The binder covers a patch of a bacterial acylphosphatase where a short stretch of helix, rich in aromatic side chains, meets several loops. It is a 64-residue minibinder that lays two helices across this surface.

Target sequence: MAAIIARRFLISGRVQGVFFRWFAKERADSLSLKGWVCNLPDGKVEVWAEGEEDKIRELRSHLQQGPPEAYVTSVQETEEEPRRIYTNFSISHFYR

Starting binder: DEEERLERIAEVSAEEERAAKRFFKVWALLKSGKVSEEERKRLEKEYEELLELFRYFNEFFRQQ

Backbone model:
């Protein structure tokens, strides 16, 4: 039985205004990951993902590629403690 | 007033969701290479229109 882990991703580049949050949600949903994605005021995108490690690794690969109009220059990954309060993967229009 | 603002945000969010779903479907069809030349030209035009529409959504949310 795989352990549930959490990761925070900070994504830099031309990543806002290119459907990046919807891309992330579609990928996360297909991988049964929970959490959220939001745009940050500085132009970056932030992702919180909880789930199986191999699925989170797959998500990271998708985030590095991005949707067709994105240009990802970096994906910073941080280990986090699972909060275990999320029932789905959601898009925020406002930073929380 | 805050309730009206929240309702407008929800309306635009729903519009954005529909546009995003359509955008990724259009992209998948174009990437597949399995559409006629006539369909490809229509889809390419729709792709560009959706990118322009998404610029509107970004401006809307940036002002909120």
């Amino acid at each position: 039985m795989a352990a549930i882990i959490a990761r925070r991703f900070l994504i830099s580049g031309r990543v806002q205004g290119v459907f990046f949050r919807w891309f992330a949600k579609e990928r996360a949903d297909s991988l049964s990951l929970k959490g959220w994605v939001c745009n940050l005021p500085d132009g970056k995108v932030e992702v919180w993902a909880e789930g199986e490690e191999d699925k989170i690794r797959e998500l990271r690969s998708h985030l590095q590629q991005g949707p067709p109009e994105a240009y990802v220059t970096s994906v910073q990954e941080t280990e986090e403690e699972p909060r275990r309060i999320y029932t789905n993967f959601s898009i925020s229009h406002f930073y929380r | 007033d805050e309730e009206e603002r929240l309702e407008r945000i929800a309306e635009v969010s729903a519009e954005e969701e529909r546009a995003a779903k359509r955008f990724f479907k259009v992209w998948a069809l174009l990437k597949s290479g399995k559409v006629s030349e006539e369909e490809r030209k229509r889809l390419e035009k729709e792709y560009e229109e959706l990118l322009e529409l998404f610029r509107y959504f970004n401006e809307f949310f940036r002002q909120q």

The structures and binding outcomes here are all predictions, with no measured affinities behind them.

At the start, the binder's first helix lies against the target's Phe19, Arg21, Trp22 and Phe23 and the loop prolines Pro67 and Pro68. Its second helix runs from the target's Glu69 past Gly17, Val18 and Phe19 to His93. Every substitution is in the binder, and each mutant is built on and compared with the current lead, initially the starting design.

## Mutant 1

Ile9→Met + Phe24→Tyr changes two residues of the first helix. Ile9 only grazes the target's Phe94, while Phe24 nestles among the target's Phe19, Trp22, Phe23 and Pro67. The mutant ranks lower, and its position on the target is uncertain. A hydroxyl may be unwelcome in that nonpolar cluster, though the methionine could also be responsible.

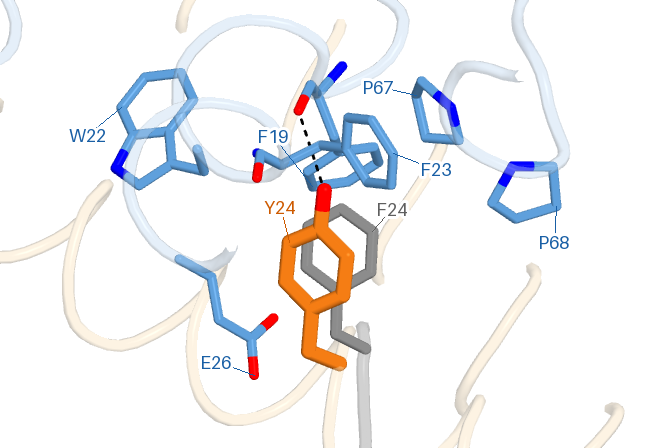
Phe24→Tyr near the target's Phe19, Trp22, Phe23 and Pro67, with the old side chain gray, the new one orange and target residues blue. These views use one predicted model apiece and draw its polar contacts as dashes; the text goes by what most predictions agree on, which may be fewer bonds.

## Mutant 2

In Glu17→Pro + Asn58→Phe, the original glutamate rests on the target's Trp22, and the asparagine brushes its Gly17 and Arg21. The pair ranks far worse and yields no reliable binding mode. Proline lacks the amide hydrogen a helix needs, which makes it a suspect, but the bulky phenylalanine cannot be excluded.

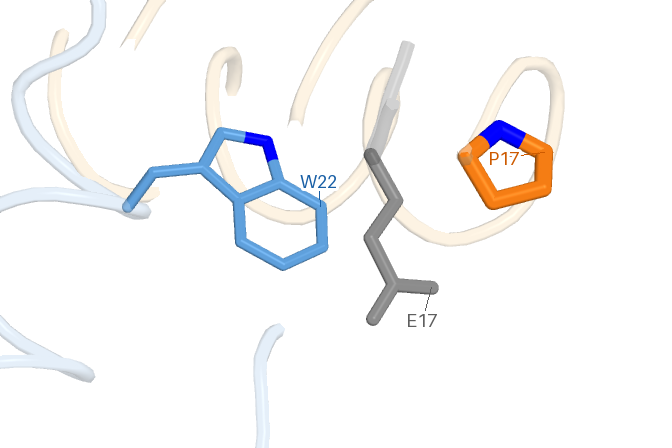
Glu17→Pro beside the target's Trp22, with the mutant laid onto the earlier design's pose.

## Mutant 3

Phe23→Pro replaces a binder ring that lies against the target's Phe19 and Pro68. The substitution is predicted to destabilize the complex, and the binder has no dependable placement. Proline probably both removes a broad packing surface and distorts the first helix.

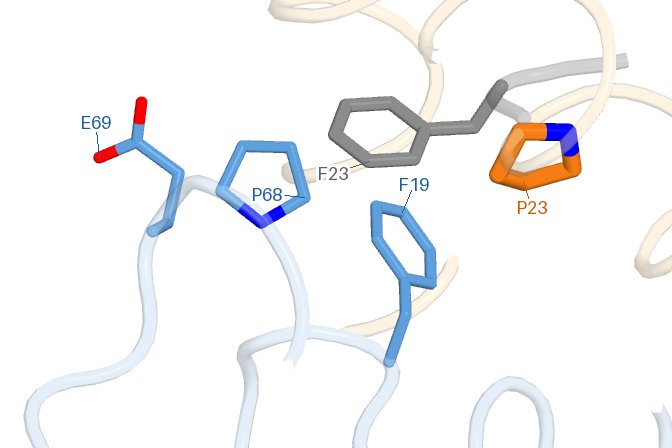
Phe23→Pro with the target's Phe19, Pro68 and Glu69.

## Mutant 4

Trp27→Ile alters the residue one turn along, whose indole meets the target's Pro68. It comes out behind in the prediction, without a trustworthy pose. Aromatic faces pack well against proline rings, and a short, branched isoleucine presumably cannot supply that contact.

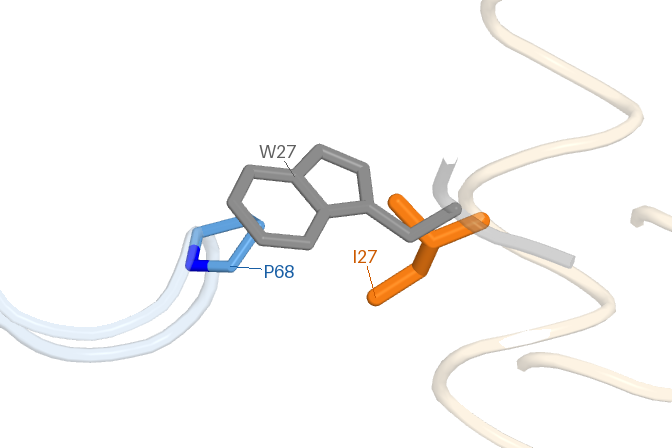
Trp27→Ile next to the target's Pro68.

## Mutant 5

Glu16→Asp + Phe61→Tyr involves both helices. Glu16 forms a salt bridge with the target's Arg21, and Phe61 leans on its His93. Together the substitutions are computed to be unfavorable, and the docking becomes ambiguous. Aspartate keeps the charge with less reach, and tyrosine adds a hydroxyl; either could be the cause.

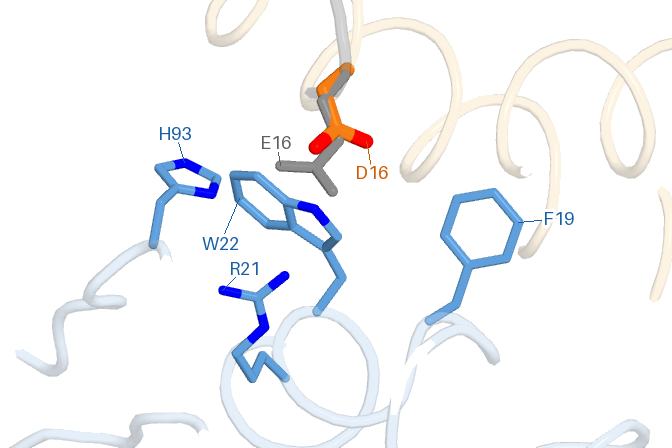
Glu16→Asp with the target's Phe19, Arg21, Trp22 and His93.

## Mutant 6

Phe23→Met returns to the binder ring that touches the target's Phe19 and Pro68. This mutant ranks lower, with no well-defined pose. Methionine is hydrophobic and comfortable in a helix, so taken with the proline result, this suggests that the flat ring itself matters.

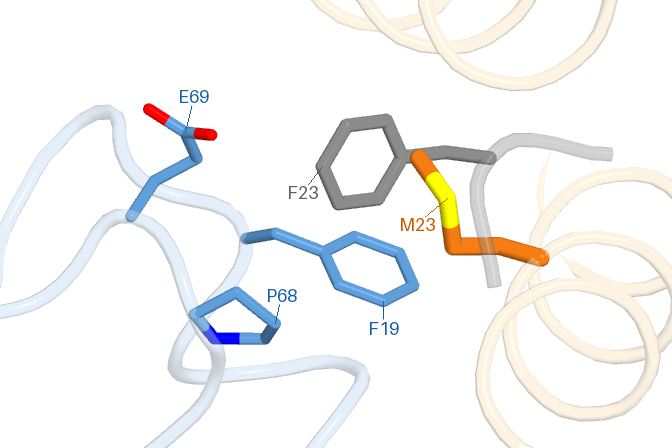
Phe23→Met with the target's Phe19, Pro68 and Glu69.

## Mutant 7

Glu16→Ser + Glu17→Tyr removes two neighboring acids, the first paired with the target's Arg21 and the second lying on its Trp22. The mutant ranks about level with the current lead and is not carried forward.

Ser16 now hydrogen-bonds to and packs against the target's Trp22, while Tyr17 reaches its Trp22, Lys25 and Ile91. The binder's Phe24, Trp27 and Asn58 pick up the target's Glu26, Pro67 and Trp22, respectively, but binder residues 20, 23 and 24 all lose the target's Phe19. The gains and losses appear to cancel.

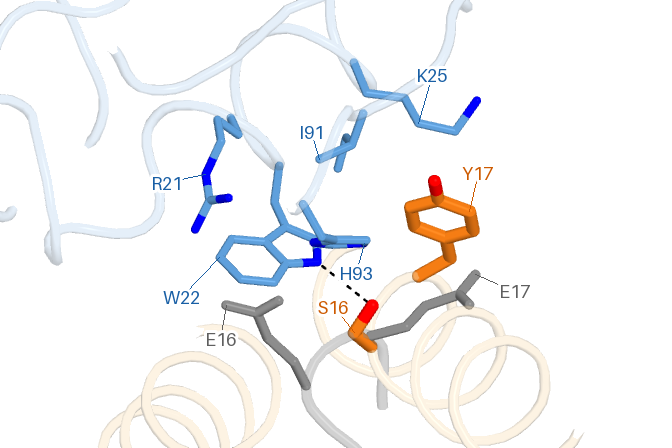
Glu16→Ser + Glu17→Tyr with the target's Arg21, Trp22, Lys25, Ile91 and His93.

## Mutant 8

Phe24→Asn swaps out the binder ring enclosed by the target's Phe19, Trp22, Phe23 and Pro67. The mutant falls far behind in the prediction and cannot be placed with confidence. A small polar amide would leave this hydrophobic site poorly filled, which likely explains the size of the loss.

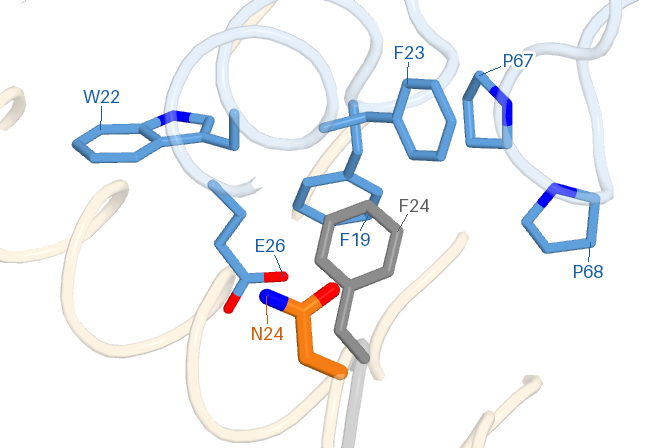
Phe24→Asn, laid onto the earlier design's pose, among the target's Phe19, Trp22, Phe23 and Pro67.

## Mutant 9

Ala20→Leu + Phe24→Leu changes that same ring along with the alanine that sits against the target's Phe19 and Trp22. The combination is predicted to destabilize the complex greatly, and no convincing pose emerges. Leucine may be too large at 20, a poor stand-in for the ring at 24, or both.

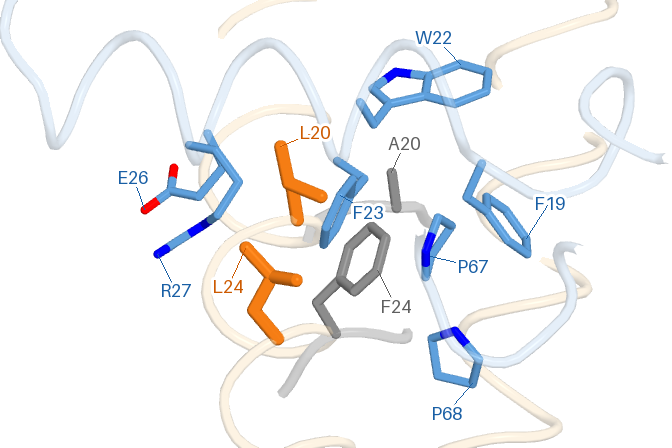
Ala20→Leu + Phe24→Leu with the target's Phe19, Trp22, Phe23, Pro67 and Pro68.

## Mutant 10

Leu50→Val shortens a second-helix residue that makes only glancing contact with the target's Phe19. It ranks worse, leaving the binding mode unresolved. So slight a contact hardly explains this, although valine's weaker preference for helices may contribute.

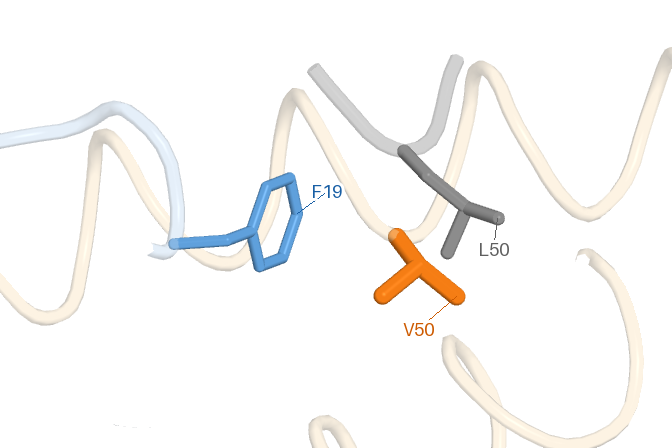
Leu50→Val near the target's Phe19.

## Mutant 11

Leu50→Tyr puts a ring in place of the same leucine at the edge of the target's Phe19. The substitution is computed to be unfavorable, again with an uncertain pose. Since smaller and larger replacements both lose ground, leucine may best fit the binder's own packing here.

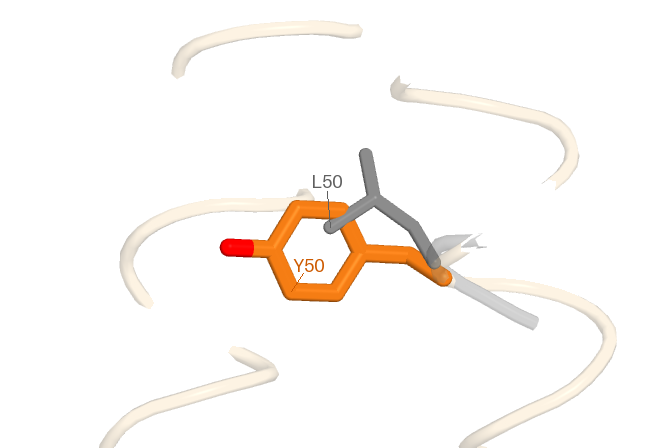
Leu50→Tyr, with no target residue close enough to be drawn.

## Mutant 12

Ala20→Gly removes the methyl group tucked against the target's Phe19 and Trp22. The mutant ranks lower, and the binder's placement is doubtful. Glycine gives up that packing and makes helices more flexible, and both effects probably count.

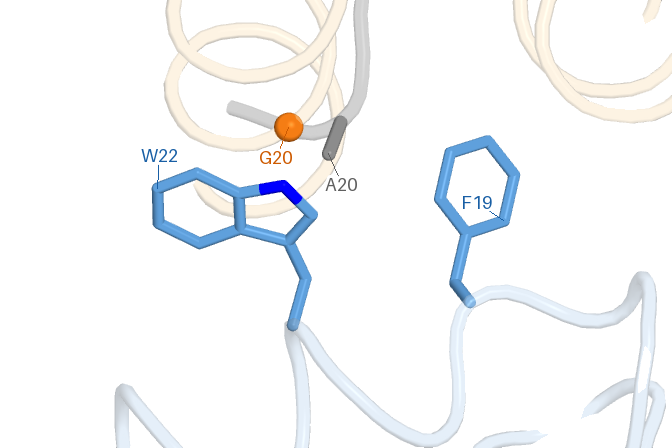
Ala20→Gly beside the target's Phe19 and Trp22.

## Mutant 13

Phe54→Gln exchanges a second-helix ring that covers the target's Gly17, Val18 and Phe19. The mutant ranks far higher and becomes the current lead.

Gln54 keeps the contacts with the target's Gly17 and Phe19 but lets go of Val18, so added packing is not the explanation. This loop resembles the phosphate-binding loops of related enzymes, which present polar backbone groups, and a flexible amide may suit it better than a rigid ring.

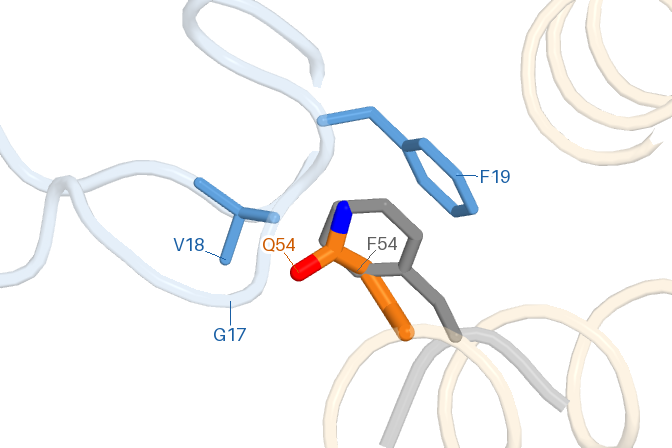
Phe54→Gln against the target's Gly17, Val18 and Phe19.

## Mutant 14

Asn58→Val is made on the Gln54 design, where the asparagine skims the target's Gln16, Gly17, Arg21, Asn39 and Tyr95. It is predicted to stabilize the complex and is carried forward.

Val58 lightly touches the same residues except Gln16. Elsewhere, the binder's Ser13 gains the target's His93, while its Glu17 and Phe24 lose the target's Trp22. These contacts offer no clear explanation, though a compact nonpolar side chain may let the binder settle a little differently.

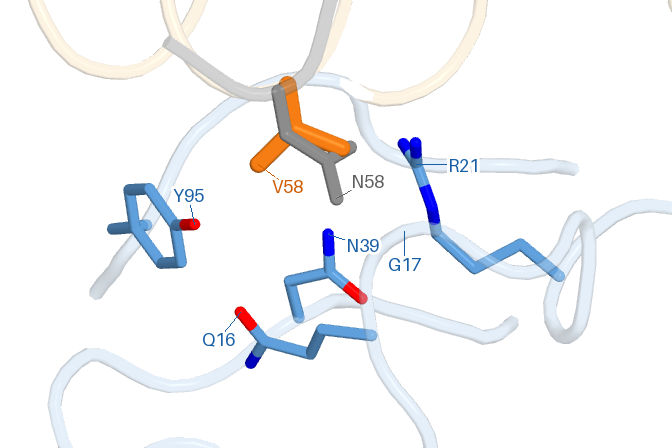
Asn58→Val with the target's Gln16, Gly17, Arg21, Asn39 and Tyr95.

## Mutant 15

Leu51→Trp enlarges a residue that, in the current lead, packs against the target's Phe19 and Glu69. The result ranks far worse, with no credible docked arrangement. The indole is probably too big for the space between them.

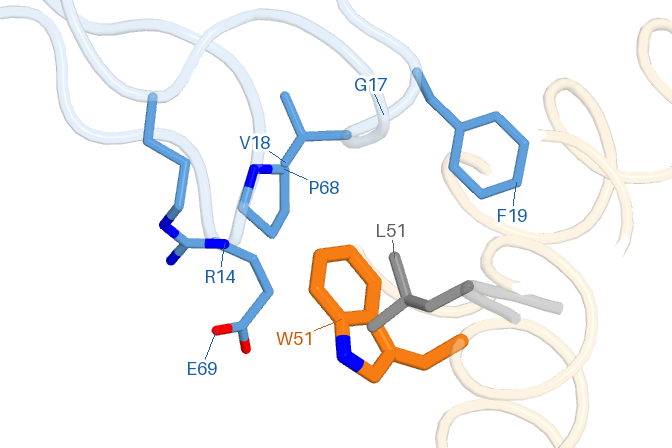
Leu51→Trp near the target's Gly17, Val18, Phe19, Pro68 and Glu69.

## Mutant 16

Arg62→Lys keeps the positive charge on a residue that rests on the target's Tyr95. The prediction is essentially unchanged, and the current lead stays. Lys62 makes no persistent contact with the target, which suggests that the arginine's contact contributes little.

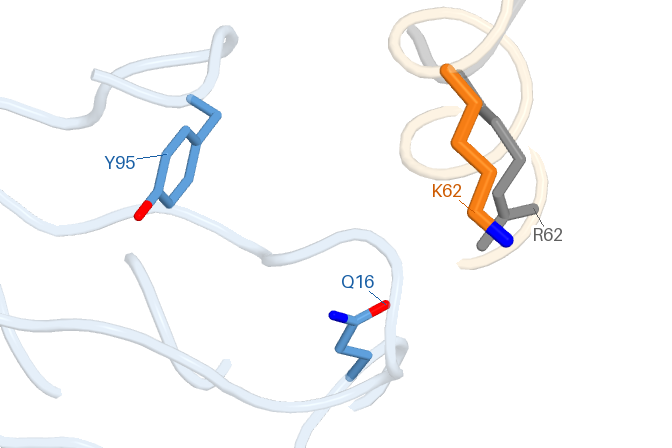
Arg62→Lys near the target's Gln16 and Tyr95.

## Mutant 17

Leu51→Phe places a smaller ring at the position between the target's Phe19 and Glu69. It comes out far behind in the prediction.

Phe51 retains the target's Glu69 but trades Phe19 for Val18. The binder's Glu17 and Phe24 regain the target's Trp22, and Phe24 also reaches its Pro68, yet these additions do not compensate. As with tryptophan, a rigid ring seems to fit poorly where leucine fits well.

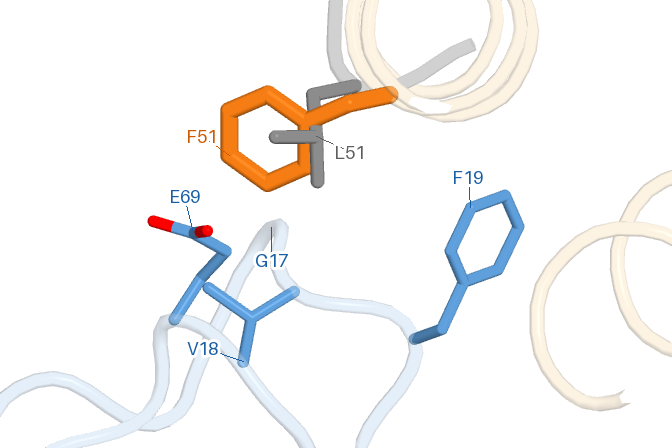
Leu51→Phe with the target's Gly17, Val18, Phe19 and Glu69.

## Mutant 18

Ser13→Lys + Arg62→Phe changes a serine touching the target's His93 and the arginine on its Tyr95. The pair ranks better and becomes the current lead.

Lys13 stays on the target's His93, while Phe62 leaves Tyr95 for the target's Gln16, Asn39, Leu40 and Pro41. The ring's new packing is an attractive explanation, but lysine also favors helices more than serine does, and neither substitution is tested alone.

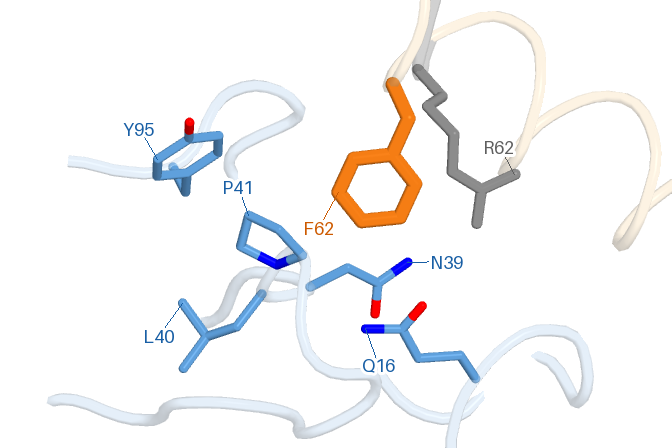
Arg62→Phe with the target's Gln16, Asn39, Leu40, Pro41 and Tyr95.

## Mutant 19

Ala14→Gly alters a first-helix residue with no lasting target contact. It ranks about the same, so alanine stays. Gly14 makes no lasting contact either, and the contrast with position 20 suggests that glycine costs more where the methyl meets the target.

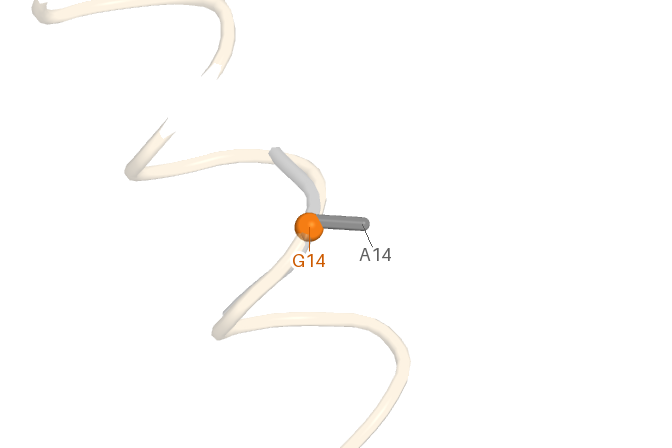
Ala14→Gly, with no target residue near enough to be drawn.

## The resulting design

The best design is mutant 18, carrying Ser13→Lys + Phe54→Gln + Asn58→Val + Arg62→Phe. It ranks far higher than the start, and its interface is predicted with confidence. In this model, the binder's Gln54 also hydrogen-bonds to the target's Arg21.

Final binder: DEEERLERIAEVKAEEERAAKRFFKVWALLKSGKVSEEERKRLEKEYEELLELQRYFVEFFFQQ

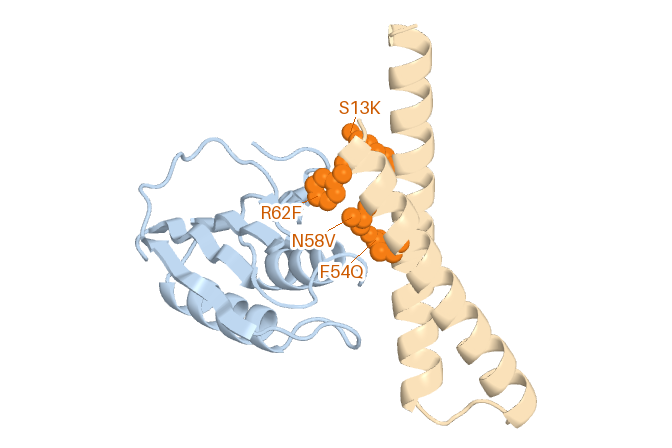
The whole final complex, with the target pale blue, the binder pale orange and side chains that differ from the start as orange spheres.

## What this target wants

The predictions favor a close-fitting hydrophobic collar around the target's Phe19, formed by the binder's Ala19, Ala20, Phe23, Phe24, Leu50 and Leu51. They prefer alanine at 20, leucine at 50 and 51, and aromatic rings at 23, 24 and 27, where the binder also covers the target's Pro67 and Pro68.

Around this core, they favor glutamine over phenylalanine at binder position 54, beside the target's Gly17 and Arg21, and valine over asparagine at 58. Lys13 and Phe62 are favored as a pair, with the ring against the target's Leu40 and Pro41. The binder's Glu16 pairs with the target's Arg21, although a serine and tyrosine at 16 and 17 rank similarly in the starting design. The binder's Tyr47 hydrogen-bonds to the target's Glu69, and its Phe61 packs on the target's His93 and Phe94, but neither is changed on its own.

Above all, the predictions argue against a small polar residue at binder position 24 and aromatic bulk at 51. They also discourage proline in the first helix's binding face and glycine at 20.